# An antibody Fv against a DUF3846 domain

An arginine on a β-strand, flanked in sequence by lysines and two places from a phenylalanine, lay at the heart of this site. The target was a DUF3846 domain-containing protein from Flavobacteriales. All structures were computed, and every verdict on binding came from a prediction about the interface, not from a measurement.

Target: MIARVKIDGNYLETLDSEGRKIARTYCKAMLLGNSSKIVIVQDGNYIEVLDQDLKKIARKFLKIDRFLGASGDTFSVQSGNYAETYNMECKQISRNYSK

Starting Fv: VH: QVQLQESGPGLVAPSQSLSITCTVSGFSLTDYEVNWVRQPPGKGLEWLGMISDKGDTAYNSALKSRLSISKDNSKSQVFLKMNSLHTDDTARYYCAREDGFSKFYWGQGTTLTVSS VL: DIVLTQSPASLSASVGETVTITCRASGNVDQWLAWYQQKQGKSPQLLVYYASRLADGVPSRFSGSGSGTQYSLKINSLQPEDFGSYYCQHVKSHPFTFGGGTKLEIK

Predicted complex (target, then binder):
């Protein structure tokens, strides 16, 4: 379970609730956020999903206006007039008009 | 089952325009990116461009001025258009679904011959 | 644009031999490299994605490796069905590009 994610230079680290390091990987992508299960980063026009061991699960070509957050195995973004939620395989599971 | 099927005119004269249709089934164009690739006879693979699930496009730099990719999600169709055809545009043209590791799932391809 | 230089352009080998095909990128592709097999008259078929991950249904005698700008595909214990053309492709960022191909012929 991921309690926190931190950036240490060019490294991304996942930490548990006791502050112990779960994983560490070299990563130049921009950290967007995390849940207890997944980490979301942005590399160019790709949104990438990582597990708690910082292994890549999936990515999607997705231009976003704003990252809205992650919860469980999902994440949400603002894209135009829509708030959109994706699963950890980057498949859209909901879309709501949000002007 | 995932399927992509390309269809086009087969034979076109130089200077005319090409339109090839990729009809997909077994997945939604609102969920997956589609790429176009061509292969001249006896030669290698050349990436032409892509369209995202949201309709964003990217193109081969050398061909960008002549290419246009569009889609109709409701008809499950992706369209490749190319203007000002040359004989060296003769090739087999493929569409391919891209997934979360950018893995391509290819159609069968359709042959275009550009000849007088 | 990232250019992929694939070598050798052609290769002859006997059944049971081990062969290695290389792909050099003009810029760092960060493991975003795939290998495809193409039989004459057929669509390309994925072998390896993300440099070293084997696609579903691909025999374990195939393996990919590499990092940065240097990548390779290894085929252990070559079988008659392995002849054909092989292509590397980077998918780091658009535009994607392919290597020039390697034609593998069985002696």
């Amino acid at each position: 379970m991921i309690a926190r994610v931190k950036i240490d230079g060019n490294y991304l680290e996942t930490l548990d609730s006791e502050g112990r390091k779960i994983a560490r990987t070299y990563c130049k992508a921009m950290l967007l956020g995390n849940s207890s299960k997944i980490v979301i980063v942005q590399d160019g026009n790709y949104i990438e999903v990582l597990d708690q061991d910082l292994k890549k699960i999936a990515r999607k070509f997705l231009k976003i206006d704003r990252f809205l957050g992650a919860s469980g195995d999902t994440f949400s973004v603002q894209s135009g007039n829509y708030a959109e939620t994706y699963n950890m395989e980057c498949k859209q599971i909901s879309r709501n008009y949000s002007k | 089952q995932v399927q992509l099927q390309e269809s086009g005119p087969g034979l076109v004269a130089p200077s005319q325009s090409l339109s090839i249709t990729c009809t997909v089934s077994g997945f939604s164009l609102t969920d997956y990116e589609v790429n176009w690739v061509r292969q001249p006879p006896g030669k290698g693979l050349e990436w032409l461009g892509m369209i995202s699930d949201k309709g964003d496009t990217a193109y081969n730099s050398a061909l960008k001025s002549r290419l246009s990719i569009s889609k109709d999600n409701s008809k499950s169709q992706v369209f490749l258009k190319m203007n000002s055809l040359h004989t060296d545009d003769t090739a087999r043209y493929y569409c391919a679904r891209e997934d979360g590791f950018s893995k391509f799932y290819w159609g069968q391809g359709t042959t275009l011959t550009v000849s007088s | 644009d990232i250019v992929l230089t694939q070598s050798p352009a052609s290769l002859s080998a006997s059944v049971g031999e081990t062969v290695t095909i290389t792909c050099r990128a003009s810029g760092n592709v960060d493991q975003w490299l795939a290998w495809y097999q193409q039989k004459q008259g057929k669509s390309p078929q994925l072998l390896v994605y993300y440099a070293s991950r084997l696609a579903d249904g691909v025999p374990s005698r195939f393996s990919g490796s590499g990092s940065g700008t240097q990548y390779s595909l290894k085929i252990n214990s070559l079988q008659p069905e392995d002849f054909g053309s092989y292509y590397c492709q980077h998918v780091k960022s658009h535009p994607f590009t392919f290597g020039g191909g390697t034609k593998l012929e069985i002696k």

Residues marked HC or LC belong to the antibody's heavy or light chain, each numbered sequentially; unmarked residues belong to the target. Each step tested one replacement on the incumbent, the best design so far.

## 1. LC Phe96Trp

LC Phe96, in CDR-L3, only grazed Tyr46 and Arg59. Here tryptophan raised predicted binding, and the variant became the incumbent. The new residue hydrogen-bonded to Tyr46, a possible source of the gain, since indole has a donor that phenylalanine lacks. Elsewhere, HC Tyr32 settled against Lys91, and HC Asp31 lost its backbone hydrogen bond to Lys60.

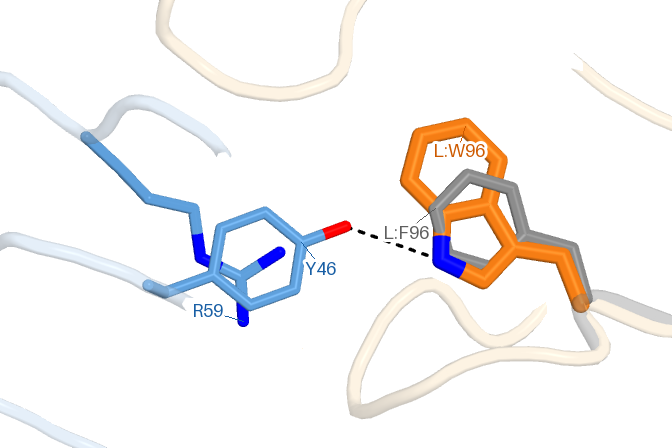
LC Phe96Trp beside Tyr46 and Arg59, with the old side chain gray, the new one orange and target residues blue. Here and below, any dashes link polar atoms that lie close in one sampled model; some don't hold up in repeat predictions, and the text doesn't count them.

## 2. LC Trp96 design: HC Asp99Ser

HC Asp99, in CDR-H3, brushed Lys91. Serine proved a neutral replacement for predicted binding, and the incumbent stayed. It made no lasting target contact, and HC Tyr32 came away from Lys91. The aspartate's charge apparently contributed little.

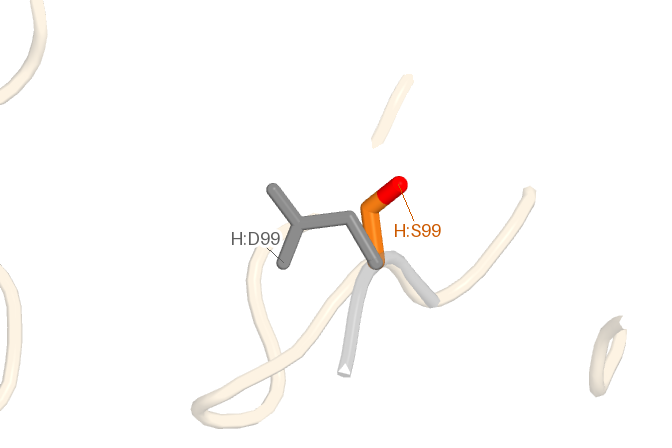
HC Asp99Ser, with no target residue near enough to draw.

## 3. LC Lys92Asn

LC Lys92, in CDR-L3, formed a salt bridge with Asp43 and a backbone hydrogen bond to Arg59. Swapped into the incumbent, asparagine severely impaired predicted binding and was discarded. No reliable pose emerged. A short, neutral amide probably could not replace the charge pairing with Asp43.

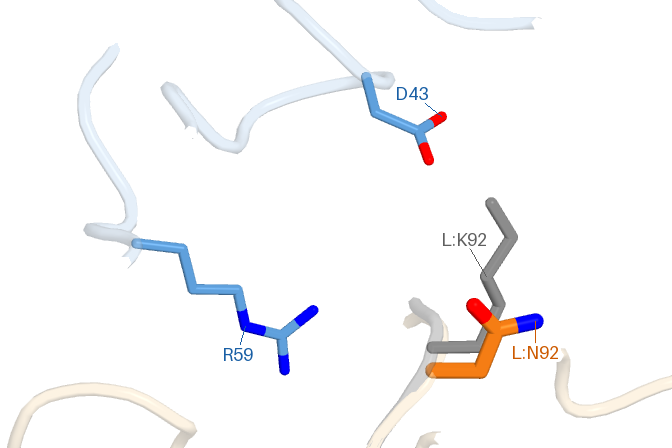
LC Lys92Asn beside Asp43 and Arg59.

## 4. HC Lys54Trp

HC Lys54, in CDR-H2, lay against Leu62 and paired with Glu84, despite the like charge of nearby Arg95. The computed call on tryptophan was far worse, so lysine remained. The complex could not be modelled with confidence. Loss of the salt bridge, added bulk, or both may have been responsible.

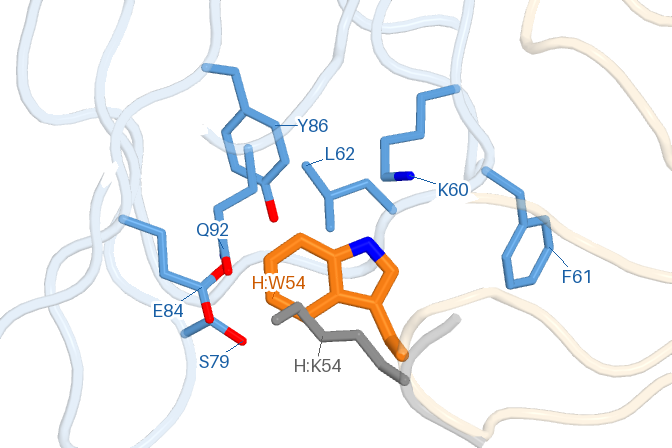
HC Lys54Trp laid onto the earlier design's pose, among residues including Leu62, Glu84 and Tyr86.

## 5. HC Lys54Tyr

Tyrosine was next tried in place of the same lysine, the partner of Leu62 and Glu84. In short, predicted binding was far worse, and the incumbent stood. The pose was again uncertain. Both aromatics removed the like charge near Arg95, so any such relief seemed minor beside the value of a slender cation reaching Glu84.

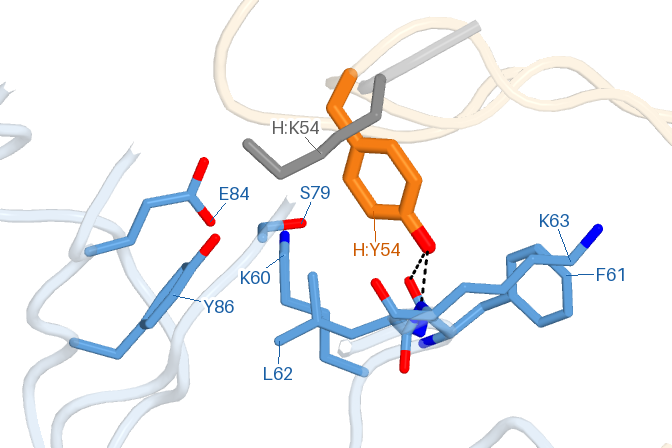
HC Lys54Tyr among residues including Leu62, Glu84 and Tyr86.

## 6. HC Phe101Glu

HC Phe101, in CDR-H3, rested on the stretch formed by Lys56, Ile57 and Ala58. Here glutamate sharply lowered predicted binding and was not kept. No dependable pose was found. Although an acid might seem suited to a lysine-rich site, this patch probably called for a broad nonpolar face.

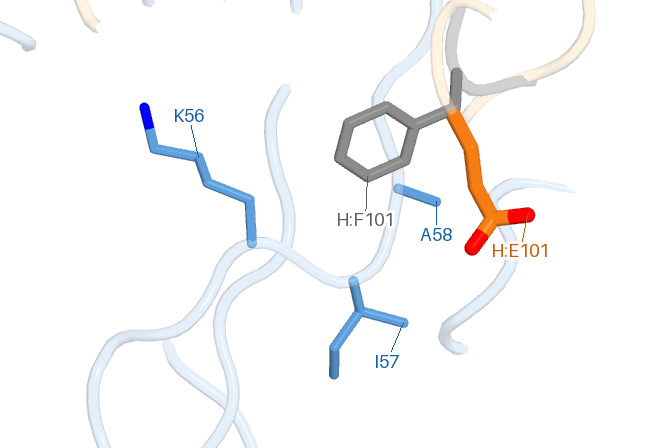
HC Phe101Glu beside Lys56, Ile57 and Ala58.

## 7. HC Phe101Trp

The phenylalanine covering Lys56, Ile57 and Ala58 was then exchanged for tryptophan. This amounted to a downgrade in predicted binding, and phenylalanine stayed. The indole still lay on Lys56 and Ile57 and hydrogen-bonded to the Ile57 backbone, but contact with Ala58 was gone. The larger ring apparently fitted less well, and the new bond did not compensate.

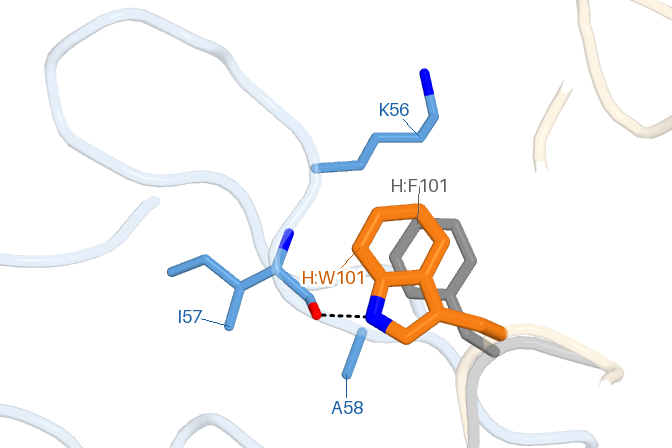
HC Phe101Trp beside Lys56, Ile57 and Ala58.

## 8. HC Glu33Ala

HC Glu33, in CDR-H1, made only glancing contact with Phe61. Placed in the incumbent, alanine boosted predicted binding and was carried forward.

Alanine itself had no stable target contact, but its surroundings shifted. HC Glu98 hydrogen-bonded to Tyr46, LC Trp96 packed against that ring, and HC Asp31 regained its backbone bond to Lys60. HC Tyr32 left Lys91, and LC His94 lost a hydrogen bond to Tyr46. Removing a carboxylate with no charged partner on the target may have let its neighbours settle more favorably.

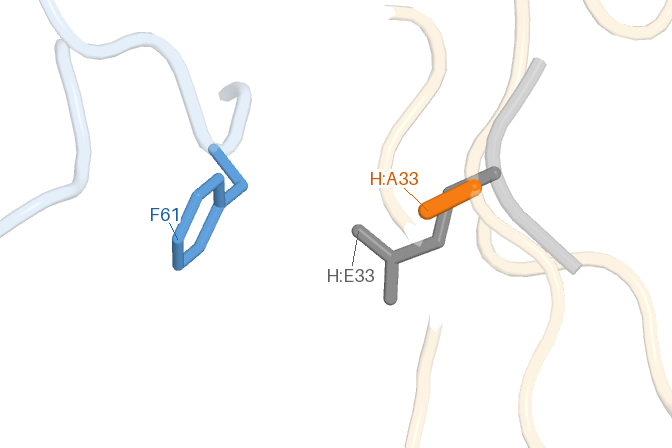
HC Glu33Ala beside Phe61.

## 9. LC Lys92Gly

In the new incumbent, LC Lys92 still paired with Asp43. The predicted verdict on glycine was far worse, and it was dropped. No trustworthy pose resulted. Glycine, like asparagine, offered Asp43 no countercharge, and it may also have loosened the loop.

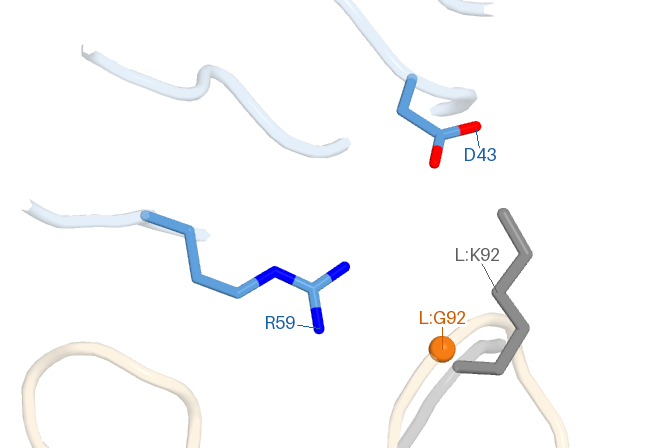
LC Lys92Gly beside Asp43 and Arg59.

## 10. HC Asp99Val

HC Asp99 now lightly touched Arg59. The short version for valine was a much poorer binding prediction, so aspartate remained. The model gave no convincing pose, and the old contact did not explain so large a loss. Since serine had been tolerated earlier, a branched, nonpolar residue may have disturbed the shape of CDR-H3.

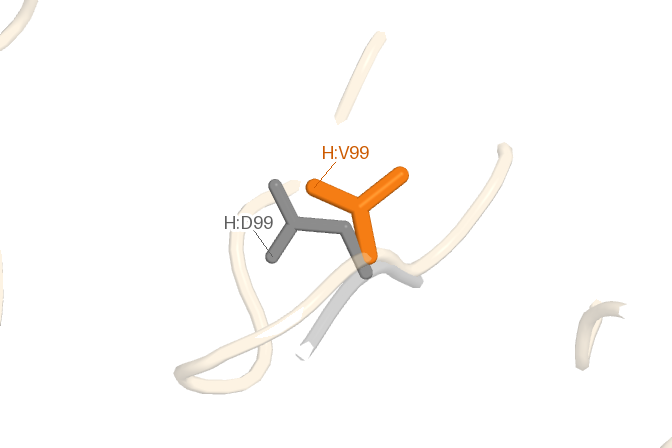
HC Asp99Val laid onto the earlier design's pose, with no target residue near enough to draw.

## 11. HC Lys103Leu

HC Lys103, in CDR-H3, had no persistent contact with the target. Here leucine raised predicted binding, giving a new incumbent.

Leucine also stayed clear of the target. LC His94 recovered its hydrogen bond to Tyr46, while LC Trp96 no longer packed there. HC Gly100 exchanged a bond between its own backbone and that of Arg59 for another backbone hydrogen bond to the same residue, and HC Ser102 lost its bond to Arg59. These shifts did not clearly explain the gain, though shedding a positive charge near a basic surface may have helped.

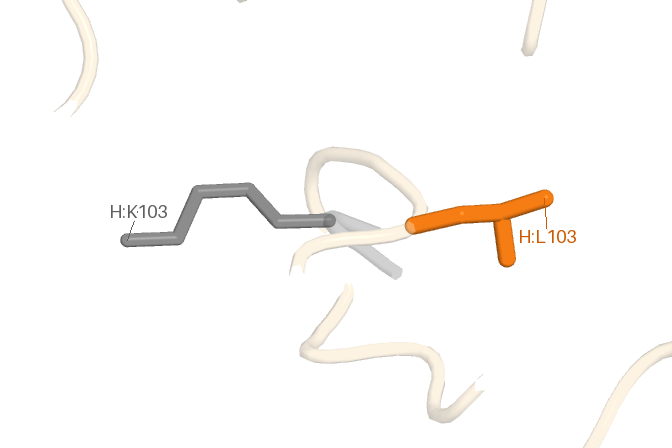
HC Lys103Leu, with no target residue near enough to draw.

## 12. LC Tyr50Gln

LC Tyr50, in CDR-L2, lay against Lys56. Glutamine was a steep downgrade in predicted binding and was set aside. The pose could not be confidently assigned. An aromatic face can support a lysine's hydrocarbon chain and attract its charge, which a flexible amide probably did poorly.

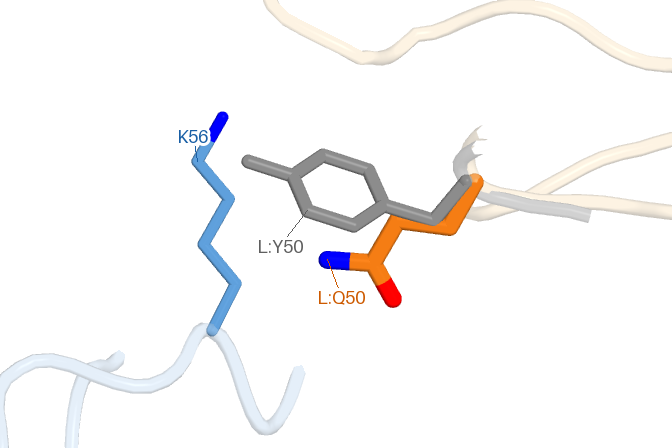
LC Tyr50Gln beside Lys56.

## 13. LC Trp96Phe

By now LC Trp96 only skimmed Tyr46 and Arg59. Restored to the incumbent, the original phenylalanine left predicted binding essentially unaltered, and tryptophan was retained. The phenyl ring packed on Tyr46. The indole's earlier advantage seemed to depend on context, as its hydrogen bond had gone and HC Glu98 and LC His94 now bonded to Tyr46.

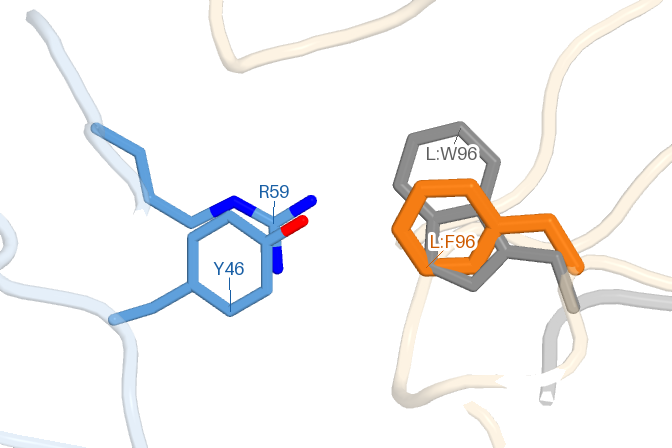
LC Trp96Phe beside Tyr46 and Arg59.

## 14. LC Lys92Ile

Isoleucine was tried in place of LC Lys92, still salt-bridged to Asp43. The computed call was far worse, and lysine stayed. Isoleucine made a backbone hydrogen bond to Arg59 but no salt bridge, while Tyr46 lost its bond to HC Glu98 and its packing with LC His94. Polar, minimal and hydrophobic replacements had all fared badly, pointing to the positive charge as the likely requirement.

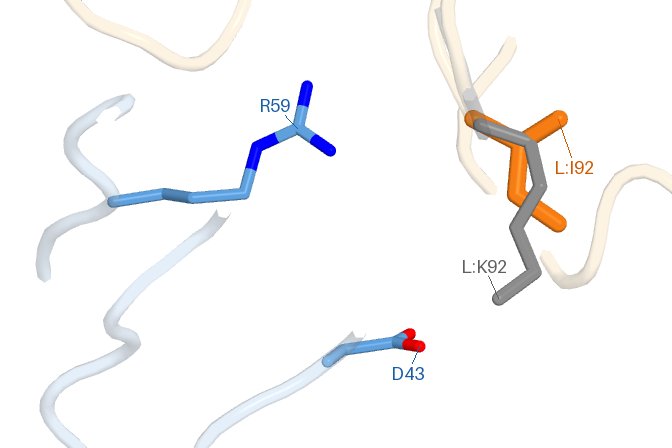
LC Lys92Ile beside Asp43 and Arg59.

## 15. HC Gly100Ala

HC Gly100, in CDR-H3, hydrogen-bonded to Arg59 through its backbone. For alanine, the short version was weaker predicted binding, so glycine was kept. Alanine packed on Ala58, but the bond to Arg59 disappeared. Even a methyl group may have hindered the close approach or backbone conformation that bond required.

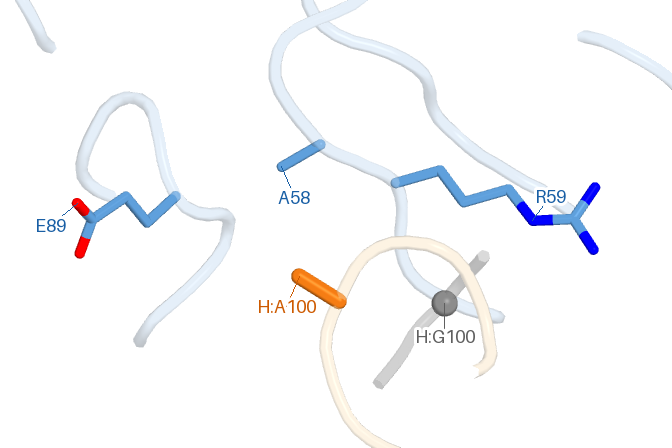
HC Gly100Ala beside Ala58, Arg59 and Glu89.

## 16. HC Phe101Gln

HC Phe101 still spanned Lys56, Ile57 and Ala58. Here glutamine greatly lowered predicted binding, and the incumbent held. No credible pose was obtained. A neutral amide had fared as poorly as glutamate, suggesting that the missing ring, more than the added charge, explained both results.

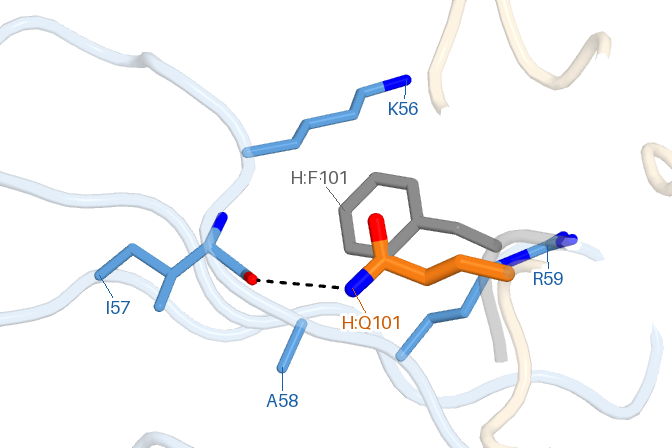
HC Phe101Gln beside Lys56, Ile57, Ala58 and Arg59.

## 17. LC Tyr50Phe

LC Tyr50, resting on Lys56, was next replaced by phenylalanine. This counted as a neutral change in predicted binding, and tyrosine stayed. The ring still packed on Lys56, while HC Tyr32 gained packing and a hydrogen bond with Lys91. The hydroxyl at this position therefore appeared dispensable.

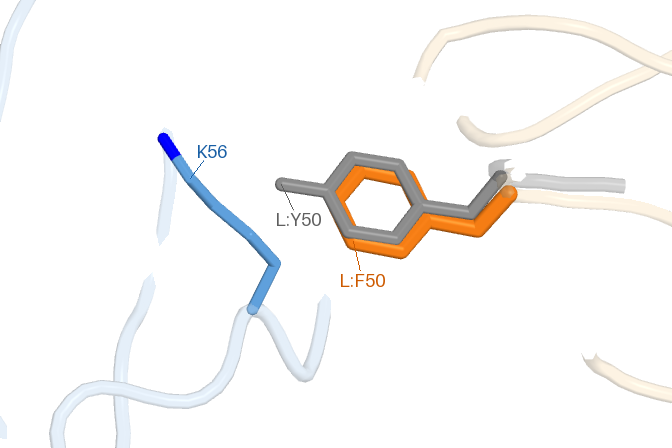
LC Tyr50Phe beside Lys56.

## 18. LC Tyr50Arg

Arginine was then tried in place of the tyrosine against Lys56. Swapped into the incumbent, it strongly impaired predicted binding and was rejected. It still packed on Lys56 but brought like charges together, a probable penalty on top of losing the ring. New contacts of HC Tyr32 with Lys91 and HC Phe101 with Arg59 did not compensate, and LC His94 lost its packing on Tyr46.

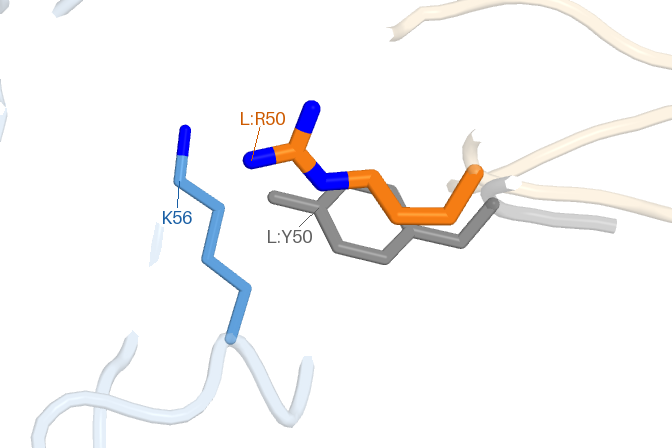
LC Tyr50Arg beside Lys56.

## The resulting design

The best design carried LC Phe96Trp, HC Glu33Ala and HC Lys103Leu. Its interface was modelled with confidence, and its predicted binding was far better than that of the starting Fv.

Final Fv: VH: QVQLQESGPGLVAPSQSLSITCTVSGFSLTDYAVNWVRQPPGKGLEWLGMISDKGDTAYNSALKSRLSISKDNSKSQVFLKMNSLHTDDTARYYCAREDGFSLFYWGQGTTLTVSS VL: DIVLTQSPASLSASVGETVTITCRASGNVDQWLAWYQQKQGKSPQLLVYYASRLADGVPSRFSGSGSGTQYSLKINSLQPEDFGSYYCQHVKSHPWTFGGGTKLEIK

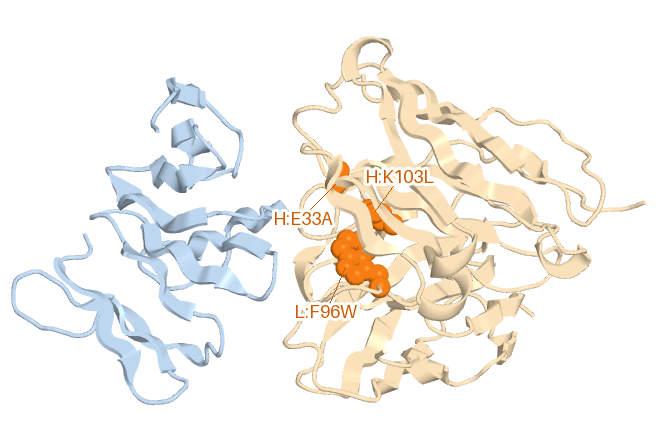
The whole final complex, with the target pale blue, the binder pale orange and side chains that differ from the start as orange spheres.

## What the target wanted

The predictions favored lysine at LC 92 and HC 54, pairing with Asp43 and Glu84 on an otherwise largely basic site. They favored aromatic rings around Lys56: phenylalanine at HC 101, and tyrosine or phenylalanine at LC 50. Glycine suited HC 100, whose backbone bonded to Arg59.

Contacts left untested supplied much of the remaining interface. HC Met50, HC Ser52, HC Asp56 and LC His94 surrounded Phe61, HC Asp53 and HC Asp56 paired with Lys60 and Lys63, and LC Trp32 lay on Lys56 and Arg59.

The predicted gains came at positions with little or no initial target contact. Alanine at HC 33 and leucine at HC 103 each removed a charge that formed no salt bridge with the target, and either tested aromatic ultimately served at LC 96. The predictions argued against removing either salt-bridging lysine, replacing the rings near Lys56 with polar or charged side chains, enlarging HC 100 or HC 101, and placing valine at HC 99.